# Designing a minibinder against the Schlafen AlbA-2 domain-containing protein

Target sequence: MNKDELQLIIEEGEGYRIEFKESMTNIDKELVAFANSSGGRIFLGITDDKETKDVKITNKLKSQVQDIANNCQPLIKIILEEYENILIINIREGEDKPYRCSSGFYLRVGPNSAYKFKI

Starting binder sequence: ESLEERVDRHVREKRARGFEVLGKKRVRLQGIPTYVVWMQAPDGRYRAFILLANAPRPIELSQREATAAAAKRHREFVDSFLSVQ

Predicted complex (target, then binder):
Amino acid sequence: MNKDELQLIIEEGEGYRIEFKESMTNIDKELVAFANSSGGRIFLGITDDKETKDVKITNKLKSQVQDIANNCQPLIKIILEEYENILIINIREGEDKPYRCSSGFYLRVGPNSAYKFKI
Amino acid sequence: ESLEERVDRHVREKRARGFEVLGKKRVRLQGIPTYVVWMQAPDGRYRAFILLANAPRPIELSQREATAAAAKRHREFVDSFLSVQ
Repeated sequence: MNKDELQLIIEEGEGYRIEFKESMTNIDKELVAFANSSGGRIFLGITDDKETKDVKITNKLKSQVQDIANNCQPLIKIILEEYENILIINIREGEDKPYRCSSGFYLRVGPNSAYKFKI
Repeated sequence: ESLEERVDRHVREKRARGFEVLGKKRVRLQGIPTYVVWMQAPDGRYRAFILLANAPRPIELSQREATAAAAKRHREFVDSFLSVQ
């Protein structure tokens, strides 16, 4: 990941395969939604208004994200990347759908794909 | 091709491969017309299709493991979907 690539992603905005988050809130639901659909990426450290937020990327934060993914049923395989103060969570399309978290089943739908649906 | 024609085509394709249709429901997912089709493969494993009016390809949910736990997740998914608006 480089500065130009990140800027292009920010300019395009959230989509079917891209989610911006400023906190860990509901990250399990996002992981499940991506795994049940076509996969995608979560950019932790970007607001809905496309502004970067200083998120301290620690080994503890990375472990928390990994634990959340491992606690889904089935577990969700992720790859973590870091660029400056942004944690990028890469989610592959799940191979043994449907996936759920403790609160249920979720999907990503639509081309504007801020839309995750509890099923 | 209409959403209904897409659904019919996908159902025909799967039936030709021995899948059985267990149910079909039209819903709106945040205003988007959507069909969900539940099916079972000849080997007893579950599959679901979700066809959204605004997307050219269905989302397919396939049971890969032949375990009771995987089958239960599919049944829970179907039950949960009945509550979608």

Nothing was tested at the bench; all structures and effects on binding were predicted by a model.

## Variant 1

The binder received Leu29→Val, Leu52→Lys, Arg73→Phe and Phe81→Val. In the parent, meaning the best design so far, Leu29, Leu52 and Phe81 lay against target Phe117, Val109 and Ile119, respectively. Arg73, on helix 2, touched target Gln73 and Pro74, formed a salt bridge with Asp96 and hydrogen-bonded to the Pro98 backbone.

This variant's predicted binding was far weaker than the parent's, and it was dropped. No reliable pose emerged, though losing arginine's polar bonds was one plausible cause.

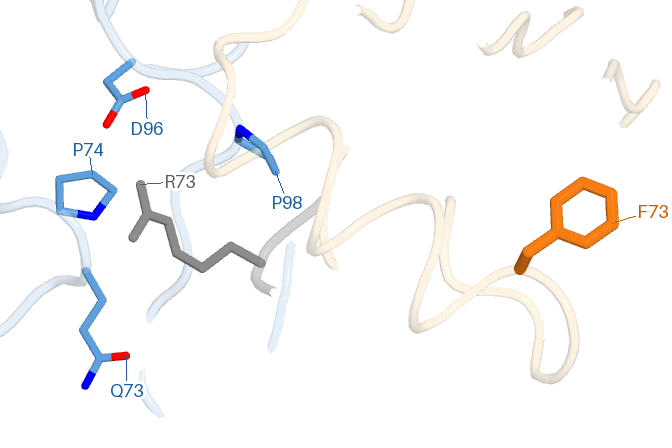
Arg73→Phe is overlaid on the parent's pose, with the old side chain gray, the new one orange, and target Gln73, Pro74, Asp96 and Pro98 blue. Each close-up shows one of several predicted models, with close polar atoms joined by dashes; the text goes by what most predictions agree on, which may be fewer bonds.

## Variant 2

Leu61→Pro changed a strand 4 residue resting on target Lys97 and Pro98, and Ser80→Ile a helix 2 residue touching target Ile119.

With both included, the binder was expected to underperform the parent, which was retained. Its placement was uncertain. Proline lacks a backbone NH and may have disrupted the strand, but was not tested alone.

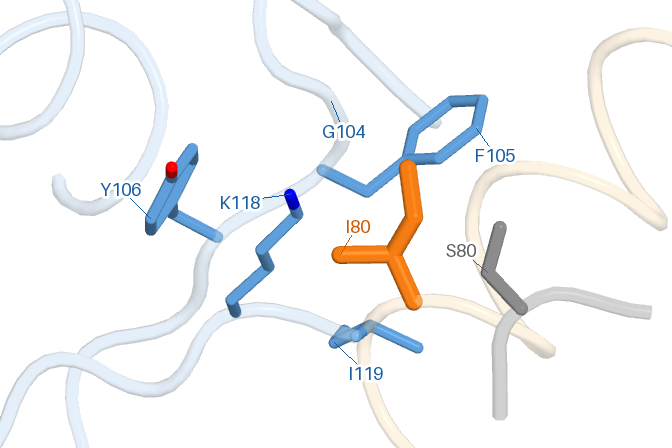
Ser80→Ile is overlaid on the parent's pose near target Phe105, Lys118 and Ile119.

## Variant 3

Glu65→Arg reversed a loop charge. Binder Glu65 shared a backbone hydrogen bond with target Asp96, despite their like charges.

Relative to the parent, the mutation weakened the modelled interaction and was discarded. Arginine might seem the natural partner for aspartate, and without a dependable pose the loss went unexplained.

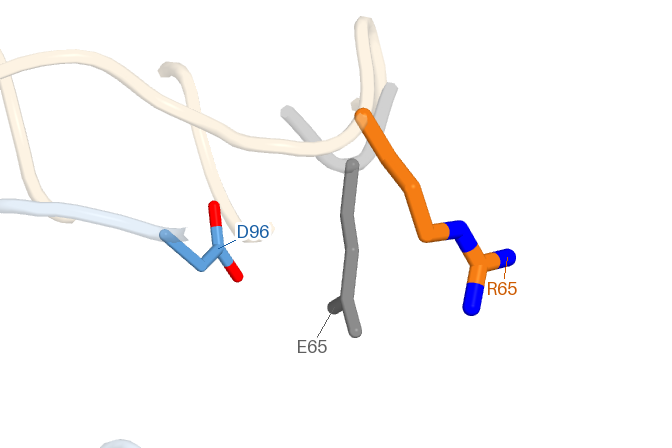
Glu65→Arg is shown beside target Asp96.

## Variant 4

Leu52→Gln, Glu65→Asp, Phe77→Ile and Val84→Lys came together. Binder Leu52 met target Val109 and binder Glu65 met target Asp96, while Phe77, on helix 2, nestled against target Pro98, Phe105 and Ile119. The loop residue Val84 had no regular partner.

The binder ended up with far worse predicted binding and no trustworthy pose, so the parent stayed. Isoleucine may have covered the hydrophobic patch less fully than the aromatic ring, though the other mutations could have contributed.

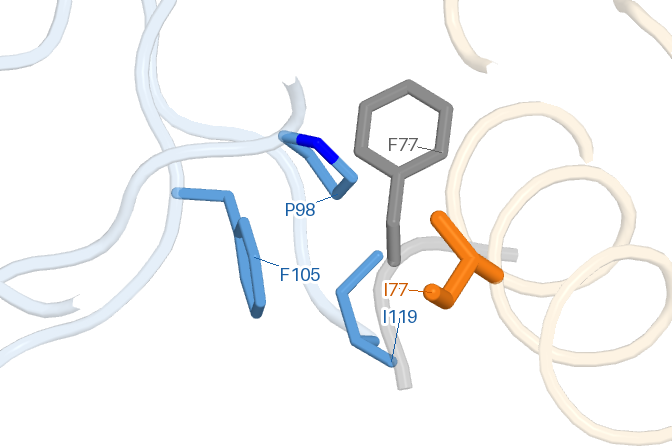
Phe77→Ile appears with target Pro98, Phe105 and Ile119.

## Variant 5

The mutations were Asn54→Asp, Ile59→Val, Arg64→Glu and Arg73→Leu. Binder Asn54 and Ile59 only grazed the target. The loop residue Arg64 lay against target Glu95 and Asp96, and binder Arg73 paired with that same aspartate.

Computed binding was far weaker than the parent's, and the set was rejected. No pose was convincing, but removing both arginines and adding an acid probably suited this acidic target loop poorly.

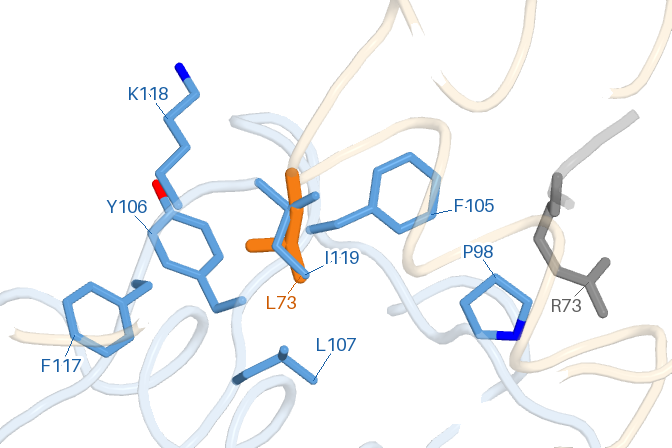
Arg73→Leu is overlaid on the parent's pose, with target residues including Pro98, Phe105 and Ile119.

## Variant 6

Ile59→Val was next tried alone, trimming a strand 4 side chain that brushed target Asn36, Ser37 and Arg108.

With valine there, the binder was predicted to underperform the parent, so isoleucine stayed. The complex could not be placed reliably, and such light contacts did not explain the loss.

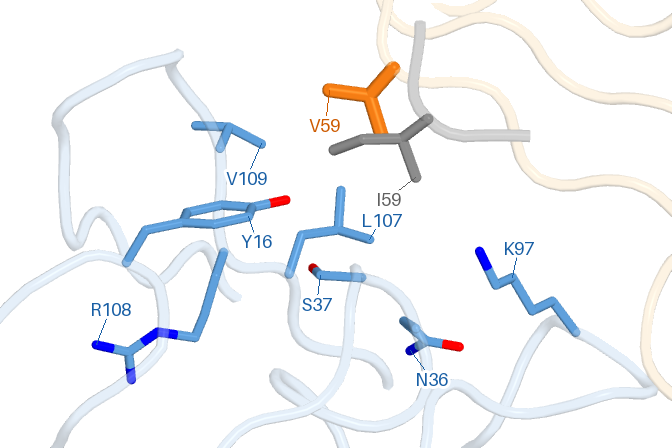
Ile59→Val is shown with target residues including Asn36, Ser37, Arg108 and Val109.

## Variant 7

Leu82→Lys put a charge at a binder loop position with no lasting target contact.

The mutation strengthened the predicted interaction, and this variant became the parent. Lys82 found no partner either, but binder Leu61 gained contact with target Asn36, and the backbones of binder Gln63 and target Lys97 formed a hydrogen bond. The benefit was presumably indirect.

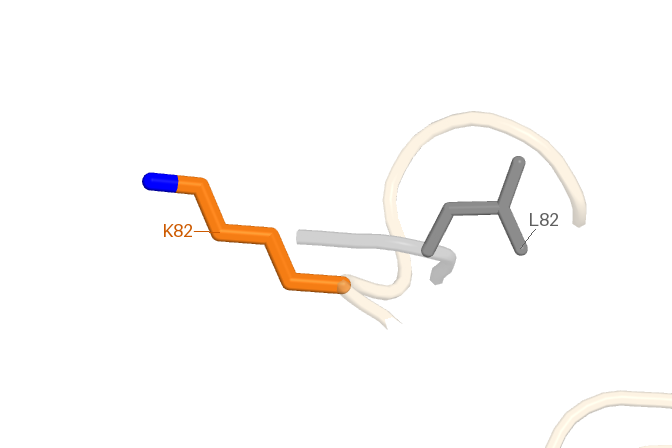
Leu82→Lys is shown with no target residue near enough to draw.

## Variant 8

Gln63→Ser shortened the loop residue whose backbone now bonded to target Lys97.

The binder ended up binding better in the model, and serine was carried forward. The backbone bond persisted, and binder Leu61 reached target Leu107. Meanwhile, binder Leu52 left target Val109, binder Glu65 lost its bond to target Asp96, and binder Arg73 left target Gln73. A small side chain may have let the loop settle more comfortably.

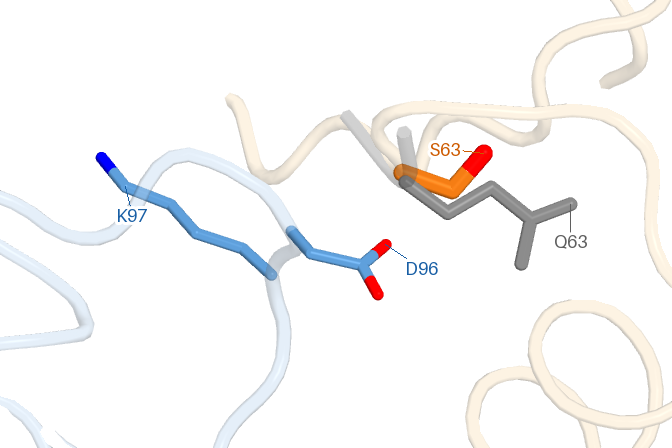
Gln63→Ser appears beside target Asp96 and Lys97.

## Variant 9

Ser63→Trp, at that same loop position, accompanied His74→Gln, Phe77→Met and Ser80→Val on helix 2. Binder His74 hydrogen-bonded to the target's Lys97 backbone and touched its Pro98. Binder Phe77 covered target Pro98, Phe105 and Ile119, sharing the last with Ser80.

This variant's predicted binding was far weaker than the parent's, and it was abandoned. With no secure pose and several interface positions changed, no single cause could be assigned.

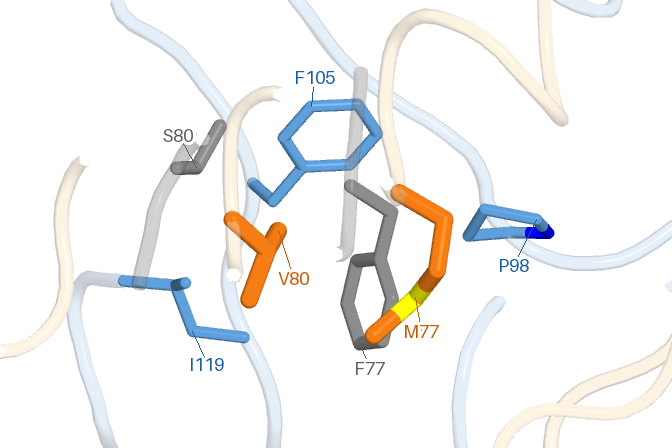
Phe77→Met and Ser80→Val are overlaid on the parent's pose near target Pro98, Phe105 and Ile119.

## Variant 10

Leu61→Phe, Ser63→Ile, Ser80→Pro and Phe81→Asp were combined. Binder Leu61 touched target Asn36, Lys97, Pro98 and Leu107, Ser63 bonded to target Lys97, and Ser80 and Phe81 leaned on target Ile119.

With these included, the binder was expected to fall far short of the parent, which remained. Its pose was unresolved. Proline in a helix and a charge facing a hydrophobic residue were both plausible liabilities.

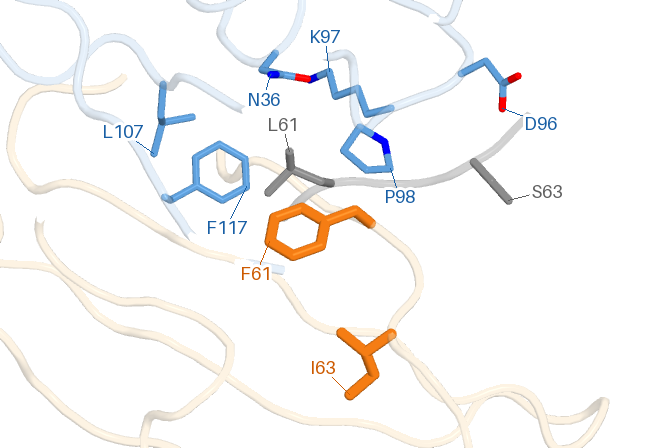
Leu61→Phe and Ser63→Ile appear with target residues including Asn36, Lys97, Pro98 and Leu107.

## Variant 11

Ile32→Met altered a strand 2 residue that skimmed target Phe117.

The mutation made the computed interaction neither stronger nor weaker and was not adopted. Methionine made no persistent contact, suggesting a peripheral position.

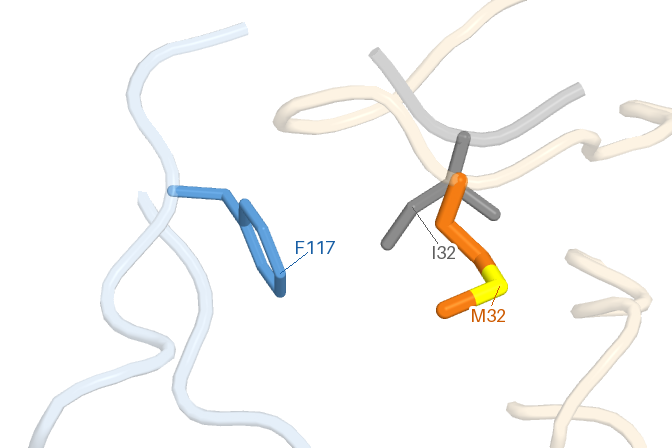
Ile32→Met is shown near target Phe117.

## Variant 12

Trp38→Arg was paired with Glu65→Arg. Binder Trp38, on strand 2, had no stable target contact, and Glu65 by now only brushed target Asp96.

The binder ended up with better predicted binding, and both mutations entered the parent. Neither new arginine engaged the target closely, but binder Arg73 gained a hydrogen bond to the target's Asp96 backbone and contact with its Pro98. Since Glu65→Arg alone had hurt in variant 3, the difference could have come from Trp38→Arg or from the changed parent.

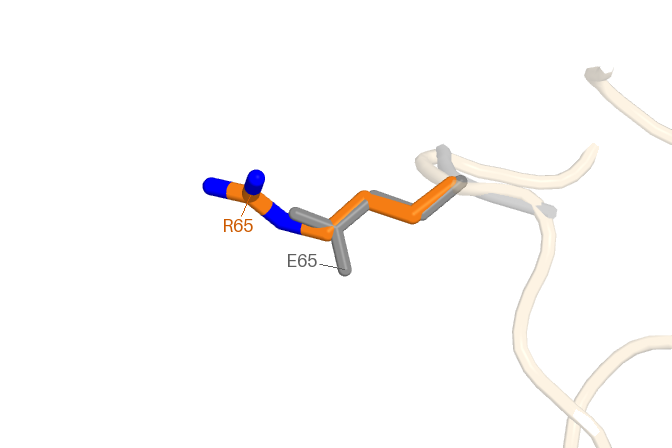
Glu65→Arg is shown with no target residue within drawing distance.

## Variant 13

Gln30→Asp changed a loop residue that touched target Phe117 and hydrogen-bonded to the target's Lys116 backbone.

This variant's modelled binding was on par with the parent's, so glutamine stayed. Aspartate kept the Phe117 contact but lost the hydrogen bond, which apparently contributed little.

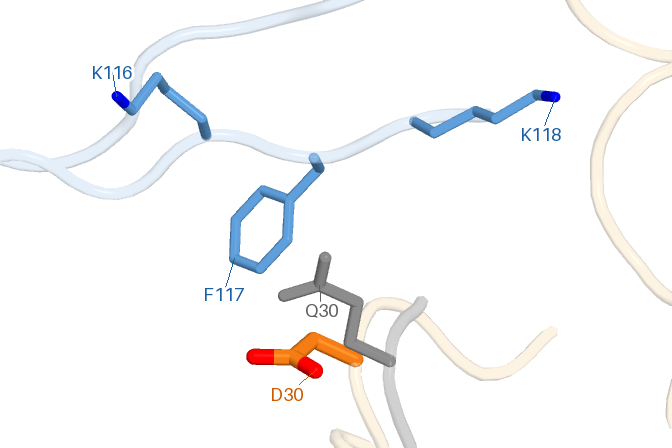
Gln30→Asp appears with target Lys116, Phe117 and Lys118.

## Variant 14

Leu29→Phe on strand 1 came with Ala48→Thr, Leu51→Phe and Leu52→Gln on strand 3. Of the old residues, only Leu29 consistently touched the target, at Phe117.

With these included, the binder was predicted to outbind the parent and replaced it. Phe29 spread across target Leu107, Val109, Phe117 and Ile119, Gln52 grazed target Val109, and the other two remained uninvolved. The ring's broader hydrophobic coverage was a likely explanation, although no variant isolated it.

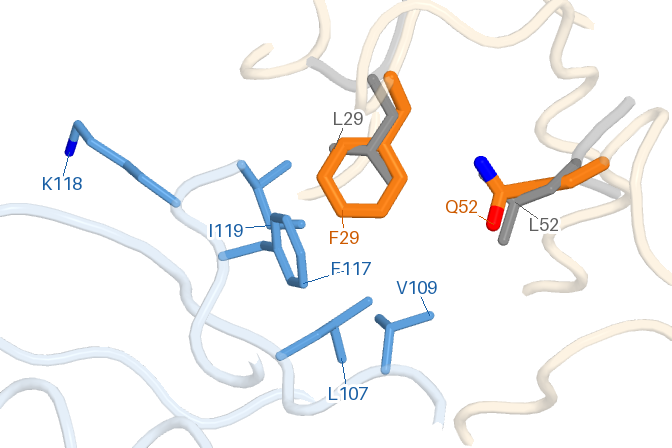
Leu29→Phe and Leu52→Gln appear with target residues including Leu107, Val109, Phe117 and Ile119.

## Variant 15

His74→Phe replaced the helix 2 residue that bonded to the target's Lys97 backbone and rested on its Pro98.

Relative to the parent, the mutation greatly weakened the predicted interaction and was dropped. Phenylalanine touched both target residues but made no hydrogen bond. This site seemed to need a polar partner, which a hydrocarbon ring could not supply.

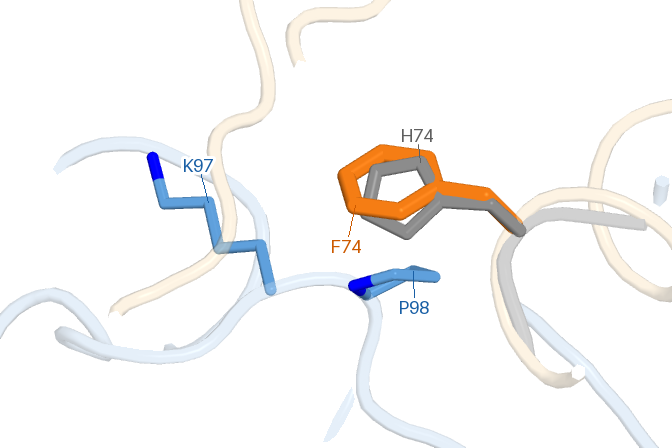
His74→Phe is shown beside target Lys97 and Pro98.

## Variant 16

Arg73→Leu was tested alone. Binder Arg73 lay against target Pro74 and Pro98, bonded to the target backbone at Asp96 and Pro98, and formed a salt bridge with Asp96.

The binder ended up binding far worse in the model, so arginine stayed. The pose changed, leaving Leu73 just grazing target Ile119. Arginine's charge and hydrogen bonds probably oriented the binder, consistent with variants 1 and 5.

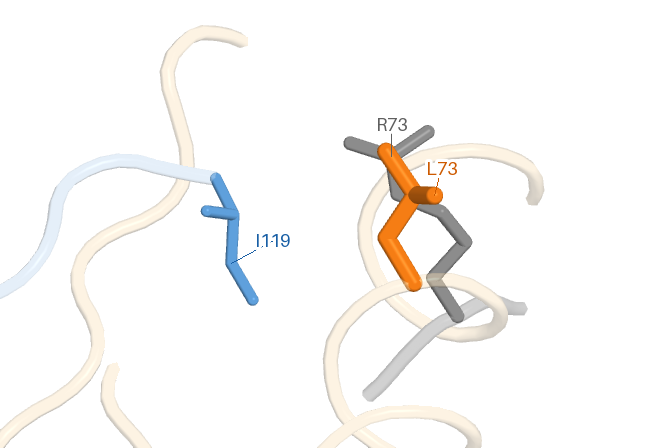
Arg73→Leu is shown near target Ile119, with the parent overlaid on the variant's pose.

## Variant 17

Glu76→Tyr changed a helix 2 residue that formed a salt bridge with target Arg100 and touched target Phe105.

This variant's computed binding was far weaker than the parent's, and it was rejected. Tyrosine touched both residues and hydrogen-bonded to Arg100, but binder Leu61 lost contact with target Asn36 and Pro98. A neutral hydrogen bond apparently could not replace the charge pair, and the added bulk may have shifted the interface.

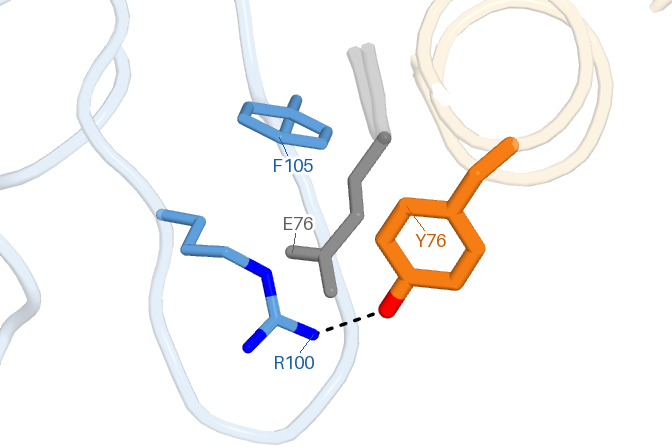
Glu76→Tyr appears with target Arg100 and Phe105.

## Variant 18

Ser63→Phe and Phe77→Met changed, respectively, the loop residue bonded to target Lys97 and the ring covering target Pro98, Phe105 and Ile119.

With both included, the binder was expected to underperform the parent by a wide margin, and neither was kept. No clear pose emerged. Crowding in the loop, loss of the helix's flat ring, or both could have been responsible.

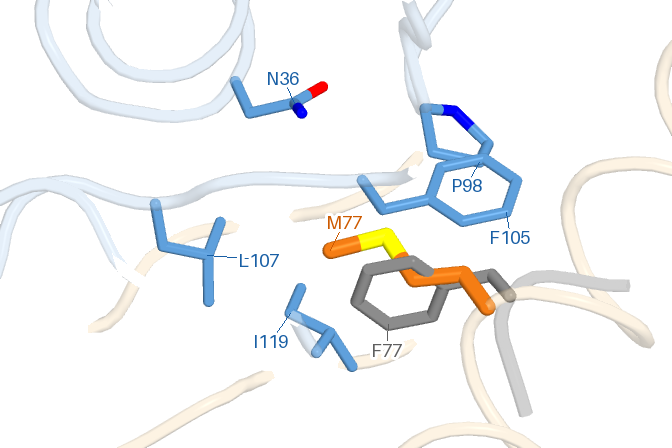
Phe77→Met is shown with target residues including Pro98, Phe105 and Ile119.

## The resulting design

Variant 14 was the best overall, with far stronger predicted binding than the starting binder and a confidently modelled interface. It carried Leu29→Phe, Trp38→Arg, Ala48→Thr, Leu51→Phe, Leu52→Gln, Gln63→Ser, Glu65→Arg and Leu82→Lys.

Final binder sequence: ESLEERVDRHVREKRARGFEVLGKKRVRFQGIPTYVVRMQAPDGRYRTFIFQANAPRPIELSSRRATAAAAKRHREFVDSFKSVQ

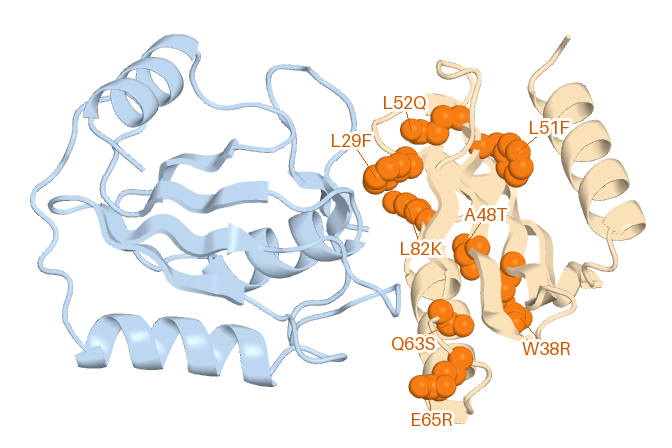
The whole final complex is shown with the target pale blue, the binder pale orange, and side chains that differ from the start as orange spheres.

## What this target wants from a binder

The predictions favored polar anchors on helix 2: Arg73 for target Asp96 and the nearby backbone, His74 for the target's Lys97 backbone, and Glu76 for target Arg100. Single mutations supported each.

They also favored hydrophobic cover, with binder Phe29 over target Leu107, Val109, Phe117 and Ile119, binder Phe77 over target Pro98, Phe105 and Ile119, and binder Leu61 and Phe81 alongside, though this evidence came from combined mutations. Along target Glu95 to Lys97, the preferred design paired backbone with backbone through binder residues 62 to 64, with a small serine at 63 and Arg64 forming a salt bridge to target Glu95.

The predictions argued against swapping the polar anchors for hydrophobic or larger aromatic side chains, and against shortening binder Ile59. Less directly, they disfavored bulk at binder position 63, proline at 61 or 80, and loss of the ring at 77.